The target is a bacterial UspA domain-containing protein, with this sequence: MIYRPKAGDFKNKPTPLDDRGGMSQEKILVPLGPDSRDLKAVHHALALAKRVKARVYLLFFRDASLKHGTPSLVEDACTEVIQTACEDGLQVSYHISESNYEDELLSVIESKHIDLIVMNHTETGLEKAIRRIIPLISCQVVQVRDKNDINFLS

Our starting design is a 67-residue minibinder: PISLRELKEILRRRGYRIIPREYAEYLREEGARVKEIRRRPPGSEEEEVLIVFVPAGAEEVELEELQ

Computed backbone of the complex, before any changes:
């Protein structure tokens, strides 16, 4: 399949326009598989973004074999986390994908100019896809096991 | 003298990574190990500073020999 429909760009948080002082904003991607139940990568990315004023993109994968439009448990768990982060002034967007892992990851990394991918270490299928695309991307990839226990894949 | 490419490979094989300073500052605050390497690359008169993440439990003694 060569067509990758997107539900549009990441939802509804405008990029701040008031400081264009020549600083390039870092962009962090957190991909989350349909069976994900672990929020450590989300919390790591948000805590880092707060310190360095980065933008966070959450990419939720849904199982394409199930009834489409069915939210995953991790999507529901992240609703309040995202709302709280936005109230704290963080730039957080999310996108929902039923597409192939590798194709969607490559598309998002390129179109959003992702600098860092933060993922949970418990995501076996997603990890395999990430490892296959590492030769094709220039950004760093880190797995989070705990606040101070991370593993770089790239 | 070791080139930057050779240094990155040595570090990567041990799970170490050269990372941006601001990420290193965040990781250090969360309790991770972060080291600085100051070196003069082969054929250069200028010193460079590299910020290195050191994995939990990794032996760190050999990084001092690369300064």
């Amino acid at each position: 399949m060569i067509y990758r429909p997107k539900a549009g760009d990441f939802k509804n948080k405008p990029t701040p326009l008031d400081d264009r002082g020549g600083m390039s904003q870092e962009k962090i991607l957190v991909p989350l598989g349909p069976d994900s139940r672990d929020l450590k990568a989300v919390h790591h990315a948000l805590a880092l973004a707060k310190r360095v004023k980065a933008r966070v993109y959450l990419l939720f994968f849904r199982d394409a074999s199930l009834k489409h439009g069915t939210p995953s448990l991790v999507e529901d768990a992240c609703t309040e986390v995202i709302q709280t982060a936005c109230e704290d002034g963080l730039q957080v967007s999310y996108h929902i994908s039923e597409s192939n892992y590798e194709d969607e990851l490559l598309s998002v990394i390129e179109s959003k100019h992702i600098d860092l991918i933060v993922m949970n270490h418990t995501e076996t299928g997603l990890e395999k896809a990430i490892r296959r695309i590492i030769p094709l991307i220039s950004c760093q990839v880190v797995q989070v096991r705990d606040k101070n226990d991370i593993n770089f894949l790239s | 003298p070791i080139s930057l490419r050779e240094l990155k490979e040595i570090l990567r094989r041990r799970g170490y990574r050269i990372i941006p300073r601001e990420y290193a500052e965040y990781l250090r605050e969360e309790g991770a190990r972060v080291k600085e390497i100051r070196r003069r690359p082969p054929g250069s008169e200028e010193e460079e500073v590299l910020i290195v993440f050191v994995p939990a439990g990794a032996e760190e003694v050999e990084l001092e020999e690369l300064q």

The site has two main parts. On one side, a target helix presents His44, Ala47, Leu48, Arg51 and Val52. On the other lie the target's Gln140, in a strand, and its C-terminal stretch from Lys147 to Ser154. Every structure and binding change we discuss comes from computation, not measurement. Each candidate is made by editing the best binder so far, which we call the parent.

We begin with Arg17→Leu and Glu25→Trp. In the parent, Arg17 lies against target Phe152 and Ser154, hydrogen-bonding to the latter's backbone, while Glu25 forms a salt bridge with target Arg51. The predicted binding call is a loss. The variant cannot be placed reliably on the target, so we can only suspect that giving up those polar contacts is costly.

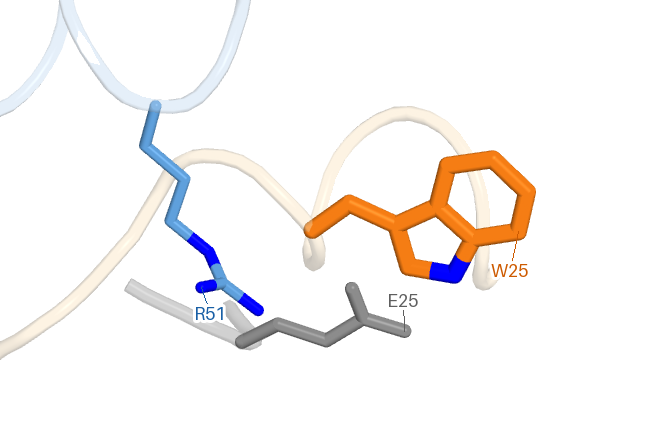
Glu25→Trp is overlaid on the parent's pose beside target Arg51, with the old side chain gray, the new one orange and the target blue. The close-ups each come from a single predicted structure, whose polar contacts are dashed; the description keeps to bonds found in a majority of the models.

Next comes Phe53→His, in the binder's third strand, where the ring rests on target Ile150 and Phe152. If this edit is made, binding is predicted to be comparable, and we keep the parent. The pose shifts, but histidine touches both residues, suggesting that another flat ring of similar size can serve.

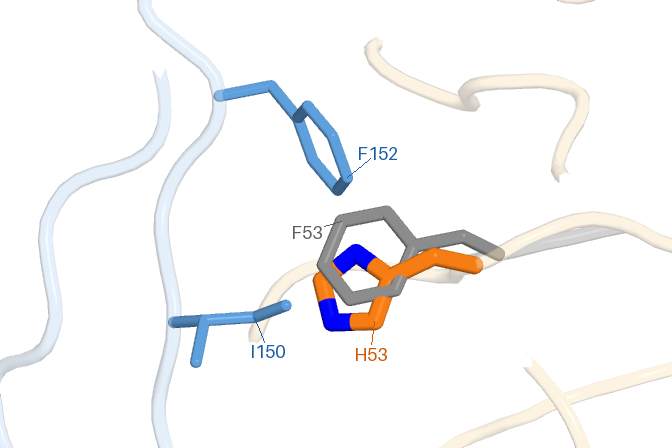
Phe53→His is shown with target Ile150 and Phe152.

Now take Leu27→Ala and Glu30→Asp, in the binder's second helix. Leu27 contacts target Ile150, and Glu30 grazes target Lys147 and Asn148. For this binder, the modelled association is disfavored relative to the parent. No dependable pose emerges, though both shortened side chains may fall short of their partners.

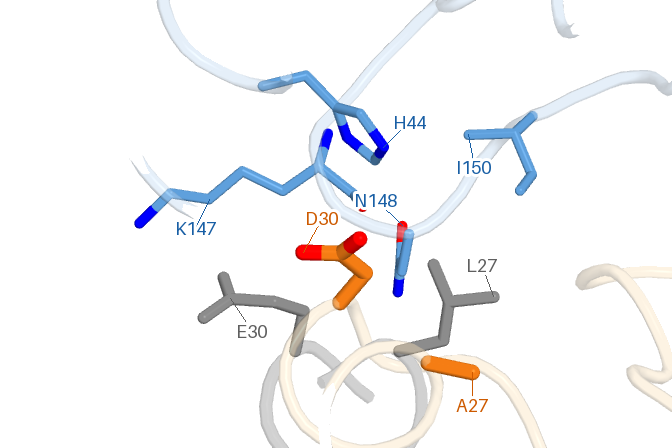
Leu27→Ala and Glu30→Asp are overlaid near target Lys147, Asn148 and Ile150.

Consider Arg17→Glu with Ala32→Asn. Arg17, in the first strand, meets target Phe152 and Ser154, while Ala32, in a loop, just brushes target Asn148. This variant's predicted binding far outperforms the parent's, and both edits carry forward. Glu17 keeps the contact with target Phe152 and trades Ser154 for packing and a hydrogen bond with target Gln140. Asn32 settles against target Asn148 and bonds to the backbone of target Lys147. Both new bonds plausibly help, but we cannot divide the credit.

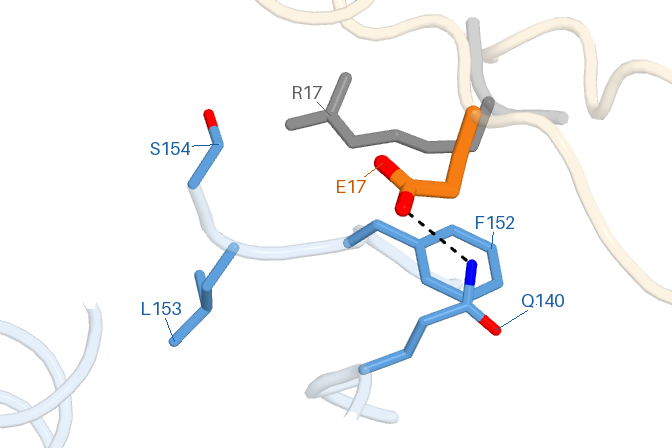
Arg17→Glu appears with target Gln140, Phe152 and Ser154.

The next candidate carries Glu22→Leu and Leu50→Phe. Glu22, in the second helix, leans on target Val52; Leu50, in the third strand, has no lasting target contact. What happens to computed binding is that it drops sharply. Without a trustworthy pose, the contacts offer no explanation.

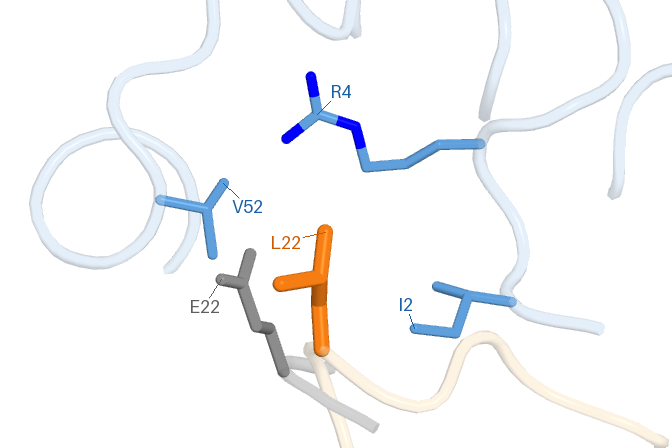
Glu22→Leu is overlaid near target Ile2, Arg4 and Val52.

Then we have Leu27→Thr and Phe53→Trp. Both original residues touch target Ile150, and Phe53 also meets target Phe152. Given these edits, the binder is expected to bind far worse. Its placement is uncertain, but a small polar residue and a bulky ring may fit this hydrophobic patch poorly.

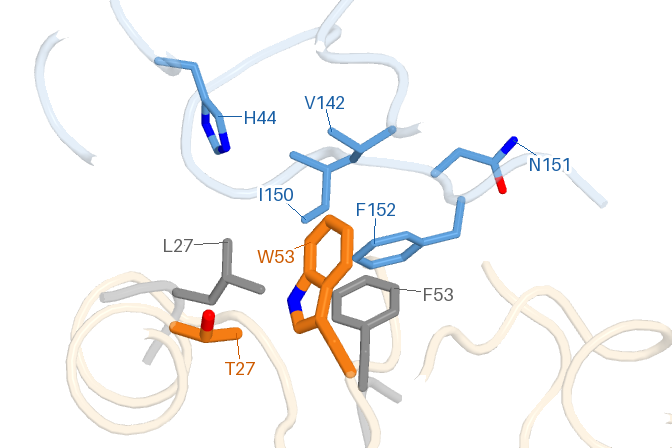
Leu27→Thr and Phe53→Trp are overlaid near target Val142, Ile150 and Phe152.

Now pair Glu25→Trp with Glu48→Arg. Glu25 bridges to target Arg51, while the binder's Glu48, in the third strand, makes no consistent contact. The predicted call is a large loss, with no reliable pose. Both candidates containing Trp25 lose, which hints that the salt bridge matters, although neither tests it alone.

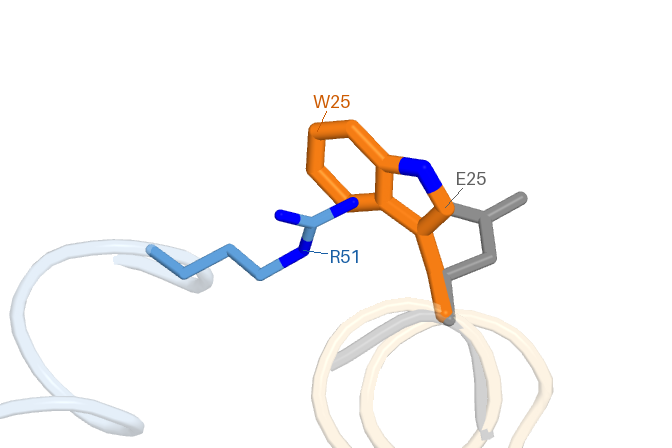
Glu25→Trp is overlaid beside target Arg51.

We turn to Pro55→His, at a loop position with no stable hold on the target. With this edit, binding is predicted to be better, and His55 joins the parent. It hydrogen-bonds to target Asn151 and the backbone of target Phe152, and lies against both. The pose shifts, and binder Glu17 loses its packing against target Gln140 while keeping the hydrogen bond. This single edit earns the credit, probably because histidine offers reach and hydrogen-bonding groups that proline's side chain lacks.

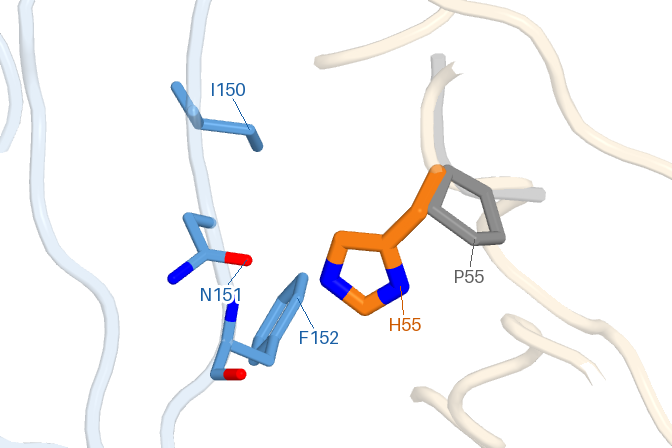
Pro55→His is shown with target Ile150, Asn151 and Phe152.

Next are Lys8→Gln and Asn32→Glu. Lys8, in the first helix, has no regular partner; Asn32 engages the target's Lys147 backbone and Asn148. The computed association is disfavored relative to the parent. In a shifted pose, Gln8 skims target Gln140, and Glu32 stays against target Asn148 but bonds to the backbone of target Asp149. Binder Glu30 also leaves target Lys147, so losing hold of that residue may be the cost.

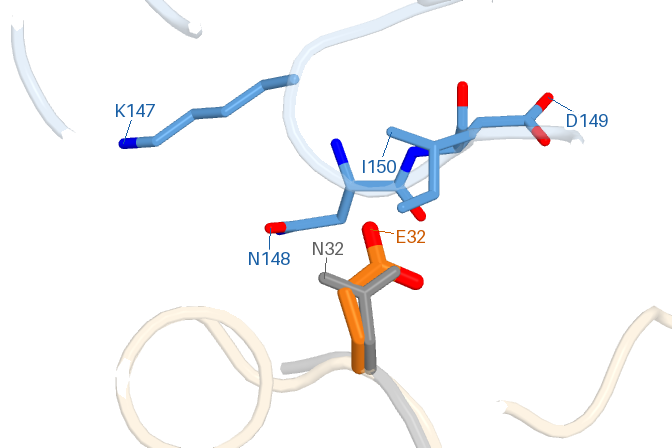
Asn32→Glu appears with target Lys147, Asn148 and Asp149.

What about Glu17→Ile with Tyr26→Trp? Glu17 meets target Gln140 and Phe152, while Tyr26, in the second helix, covers target Ala47, Leu48 and Arg51. This variant's modelled binding underperforms the parent's. Trp26 keeps those contacts and adds target His44, but Ile17 retains only target Phe152, and binder His55 stops packing against target Asn151. The extra ring surface may not repay the missing hydrogen bond.

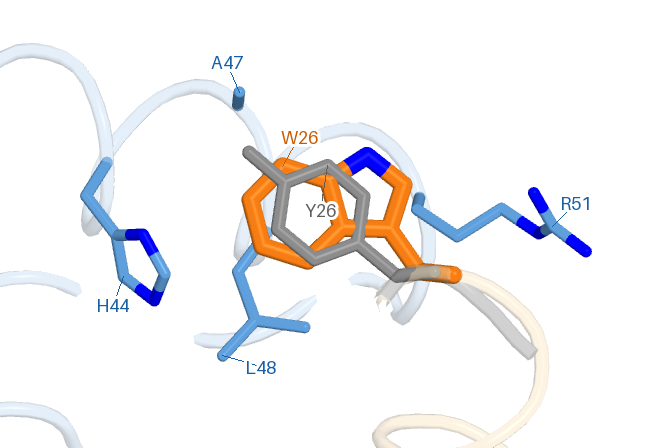
Tyr26→Trp is shown with target His44, Ala47, Leu48 and Arg51.

Another candidate combines Pro20→Phe and Tyr26→Ile. Pro20, in a loop, lightly touches target Gln140, and Tyr26 sits on the target helix. Predicted binding goes down steeply. The binder shifts, Phe20 meets target Glu26, and binder Arg12 leaves target Ser154. Ile26 holds target Leu48 and Arg51 but misses Ala47, so a branched side chain may cover this surface less well than a ring, though Phe20 could also be responsible.

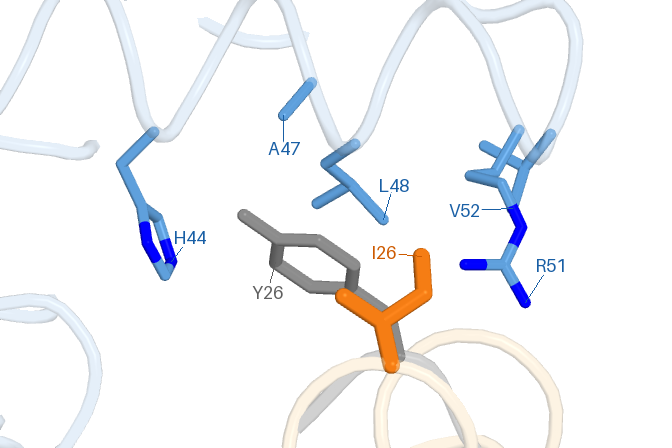
Tyr26→Ile appears with target Ala47, Leu48 and Arg51.

Now try Glu17→Val and Ile19→Ser. Both original residues touch target Phe152, Ile19 from a loop, and Glu17 also bonds to target Gln140. Given this pair, the binder is predicted to bind far worse. We get no convincing pose, but valine cannot make that bond, and serine probably leaves the target's ring less covered.

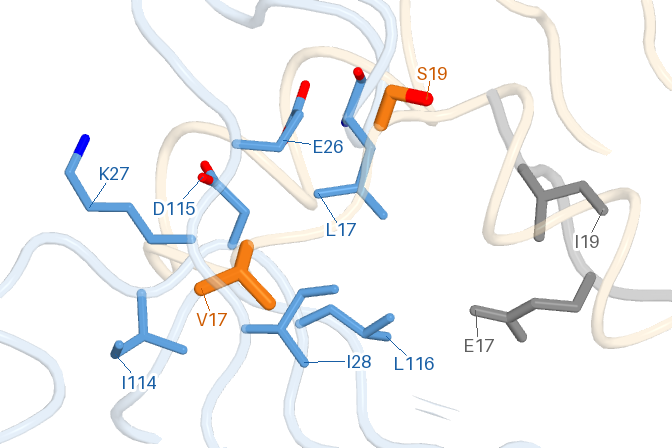
Glu17→Val and Ile19→Ser are overlaid on the parent's pose, with target residues including Glu26, Ile114 and Leu116.

Next we make Glu17→Asp and Glu22→Arg. Glu17 supplies the bond to target Gln140, and Glu22 rests on target Val52. The computed call is a large loss. Arg22 keeps its contact and even bonds to the backbone of target Val52, but Asp17 touches only target Phe152. As the pose shifts, binder Tyr23, Leu27 and Glu30 lose target Phe152, Ile150 and Lys147, respectively. One new bond apparently cannot offset such widespread loosening.

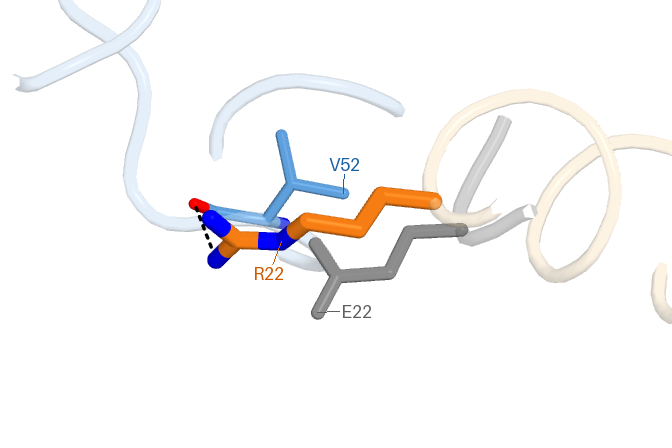
Glu22→Arg is shown beside target Val52.

Consider Tyr23→Ala with Leu27→Ile, both in the second helix. Tyr23 hydrogen-bonds to target His44 and nestles among target Leu48, Leu116 and Phe152; Leu27 meets target Ile150. If these edits are made, binding is expected to be far poorer. The binder has no clear placement. Removing a ring that spans both parts of the site is the likelier cause, although the change at position 27 may contribute.

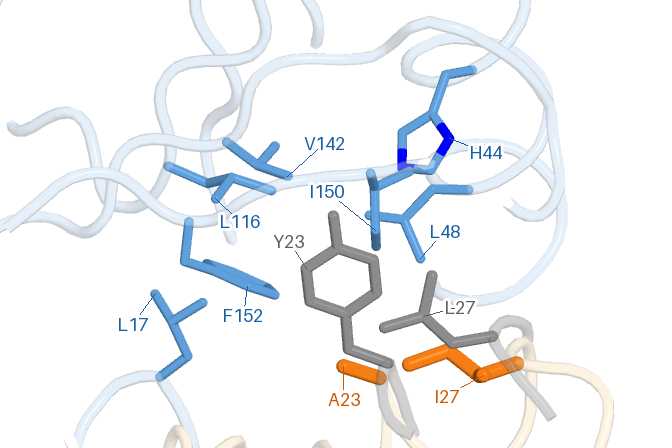
Tyr23→Ala and Leu27→Ile are overlaid near target His44, Leu48, Leu116, Ile150 and Phe152.

Now we pair Arg5→Lys with Glu17→Asp. Arg5, in the first helix, has no persistent target contact, while Glu17 meets target Gln140 and Phe152. The predicted association is strongly disfavored relative to the parent. Lys5 still has no steady partner, and Asp17 loses target Gln140. In the shifted pose, binder Arg12 and Glu29 gain contacts with target Ser154 and Arg51, but binder Asn32 and His55 lose target Asn148 and Asn151. With such a mild companion edit, the natural inference is that aspartate is one carbon too short.

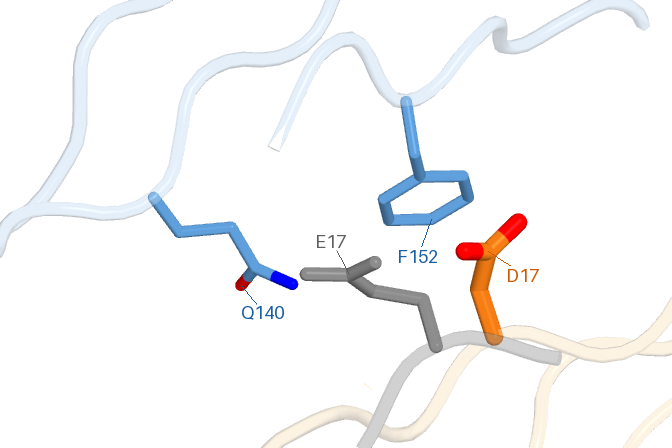
Glu17→Asp appears with target Gln140 and Phe152.

The next pair is Arg12→Gln and Tyr26→Phe. Arg12, in the first helix, lies against target Ser154, and Tyr26 against target Ala47, Leu48 and Arg51. This variant's computed binding outperforms the parent's, so both edits carry forward. The pose shifts, Gln12 only grazes target Ser154, and Phe26 keeps the same partners. The contacts do not explain the gain, though shedding a hydroxyl might make the ring easier to bury.

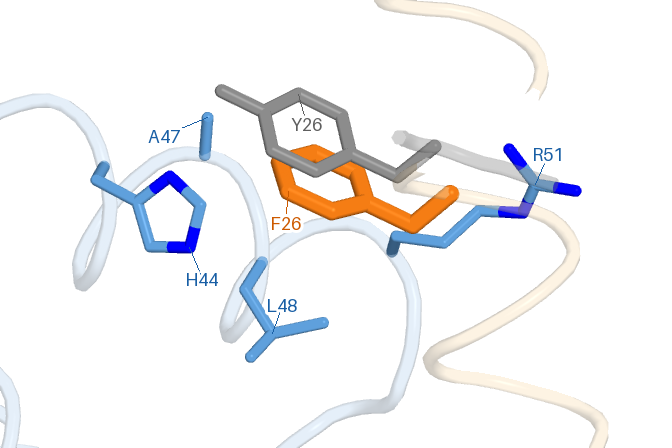
Tyr26→Phe is shown with target His44, Ala47, Leu48 and Arg51.

Then come Lys8→Arg and Glu17→Arg. Binder Lys8 now brushes target Gly8, and Glu17 still meets target Gln140 and Phe152. Modelled binding goes down. Arg8 skims target Lys6 and Phe10, while Arg17 resumes its original contacts with target Phe152 and Ser154. The bond to target Gln140 disappears, and binder His55 loses target Asn151 and its packing against target Phe152. These losses plausibly account for the result.

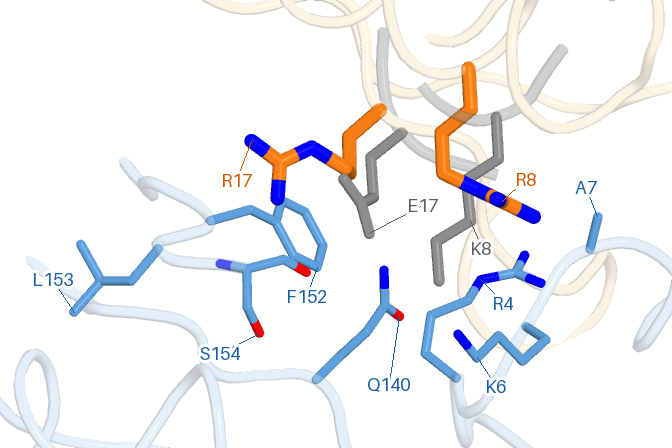
Lys8→Arg and Glu17→Arg appear with target Lys6, Gln140, Phe152 and Ser154.

Take Arg21→Asp with Asn32→Gln. Arg21, in the second helix, makes no sustained contact, whereas Asn32 holds the target's Lys147 backbone and touches its Asn148. Given these edits, the binder is expected to bind worse. Asp21 gains no partner, and Gln32 bonds to the backbone of target Asn148 instead. The pose shifts, bringing binder Gln12 onto target Ser154 and taking binder Glu30 off target Lys147. As with glutamate, a longer side chain at position 32 seems to displace the loop's grip.

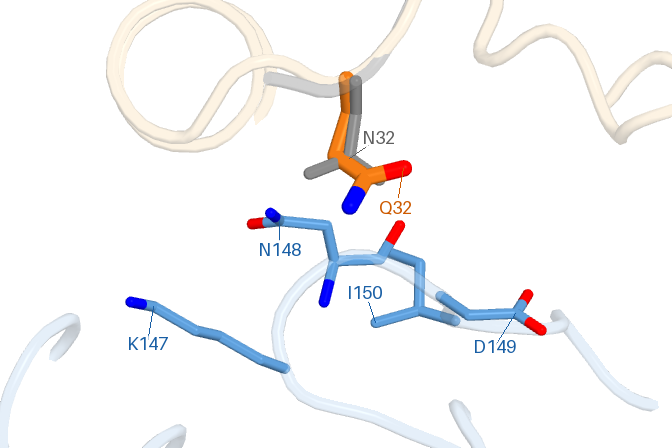
Asn32→Gln is shown with target Lys147, Asn148 and Asp149.

Now consider Phe53→Thr and His55→Pro. Phe53 covers target Ile150 and Phe152, and His55 bonds to target Asn151 and Phe152. The predicted call is a large loss. Thr53 reaches only target Phe152, and Pro55 has no lasting contact. A shift brings binder Phe26 to target His44 and binder Asn32 to target Ile150, apparently too little to replace the two rings.

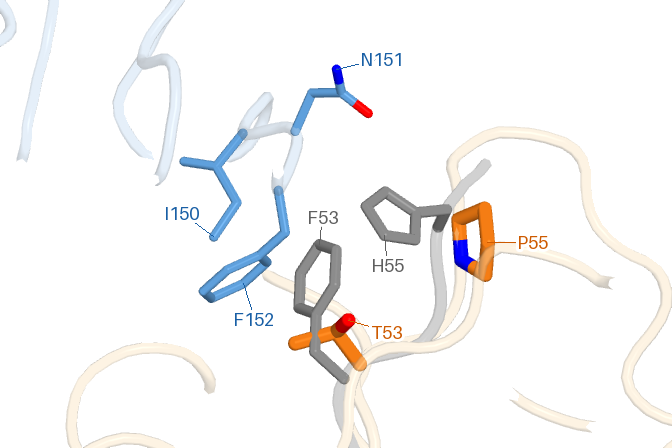
Phe53→Thr and His55→Pro appear with target Ile150, Asn151 and Phe152.

The best design overall therefore carries Arg12→Gln, Arg17→Glu, Tyr26→Phe, Ala32→Asn and Pro55→His. Its interface is modelled with confidence, and it is predicted to bind far better than the start.

Here is its sequence: PISLRELKEILQRRGYEIIPREYAEFLREEGNRVKEIRRRPPGSEEEEVLIVFVHAGAEEVELEELQ

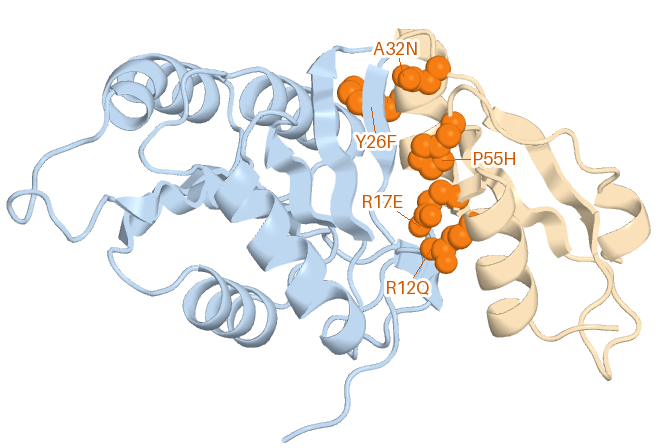
The whole final complex shows the target in pale blue and the binder in pale orange, with side chains that differ from the start as orange spheres.

So what does this target want? The predictions favor a hydrophobic center, with binder Ile19, Tyr23, Leu27 and Phe53 gathered around target Phe152 and the last two also covering target Ile150. Tyr23 ties this center to target His44, and histidine is tolerated at binder position 53. Against the target helix, they favor a phenyl ring at binder position 26, with binder Glu25 and Glu29 paired to target Arg51.

Around that center, they favor polar side chains of particular lengths: binder Glu17 for target Gln140, binder Asn32 for the target's Lys147 backbone, and binder His55 for target Asn151 and the Phe152 backbone. Only the benefit of His55 is isolated; the other preferences rest on paired edits and modelled contacts. With that caution, the predictions argue against shrinking the central hydrophobic residues, replacing Glu17 or Glu25, lengthening Asn32, or gaining a new contact at the price of several established ones.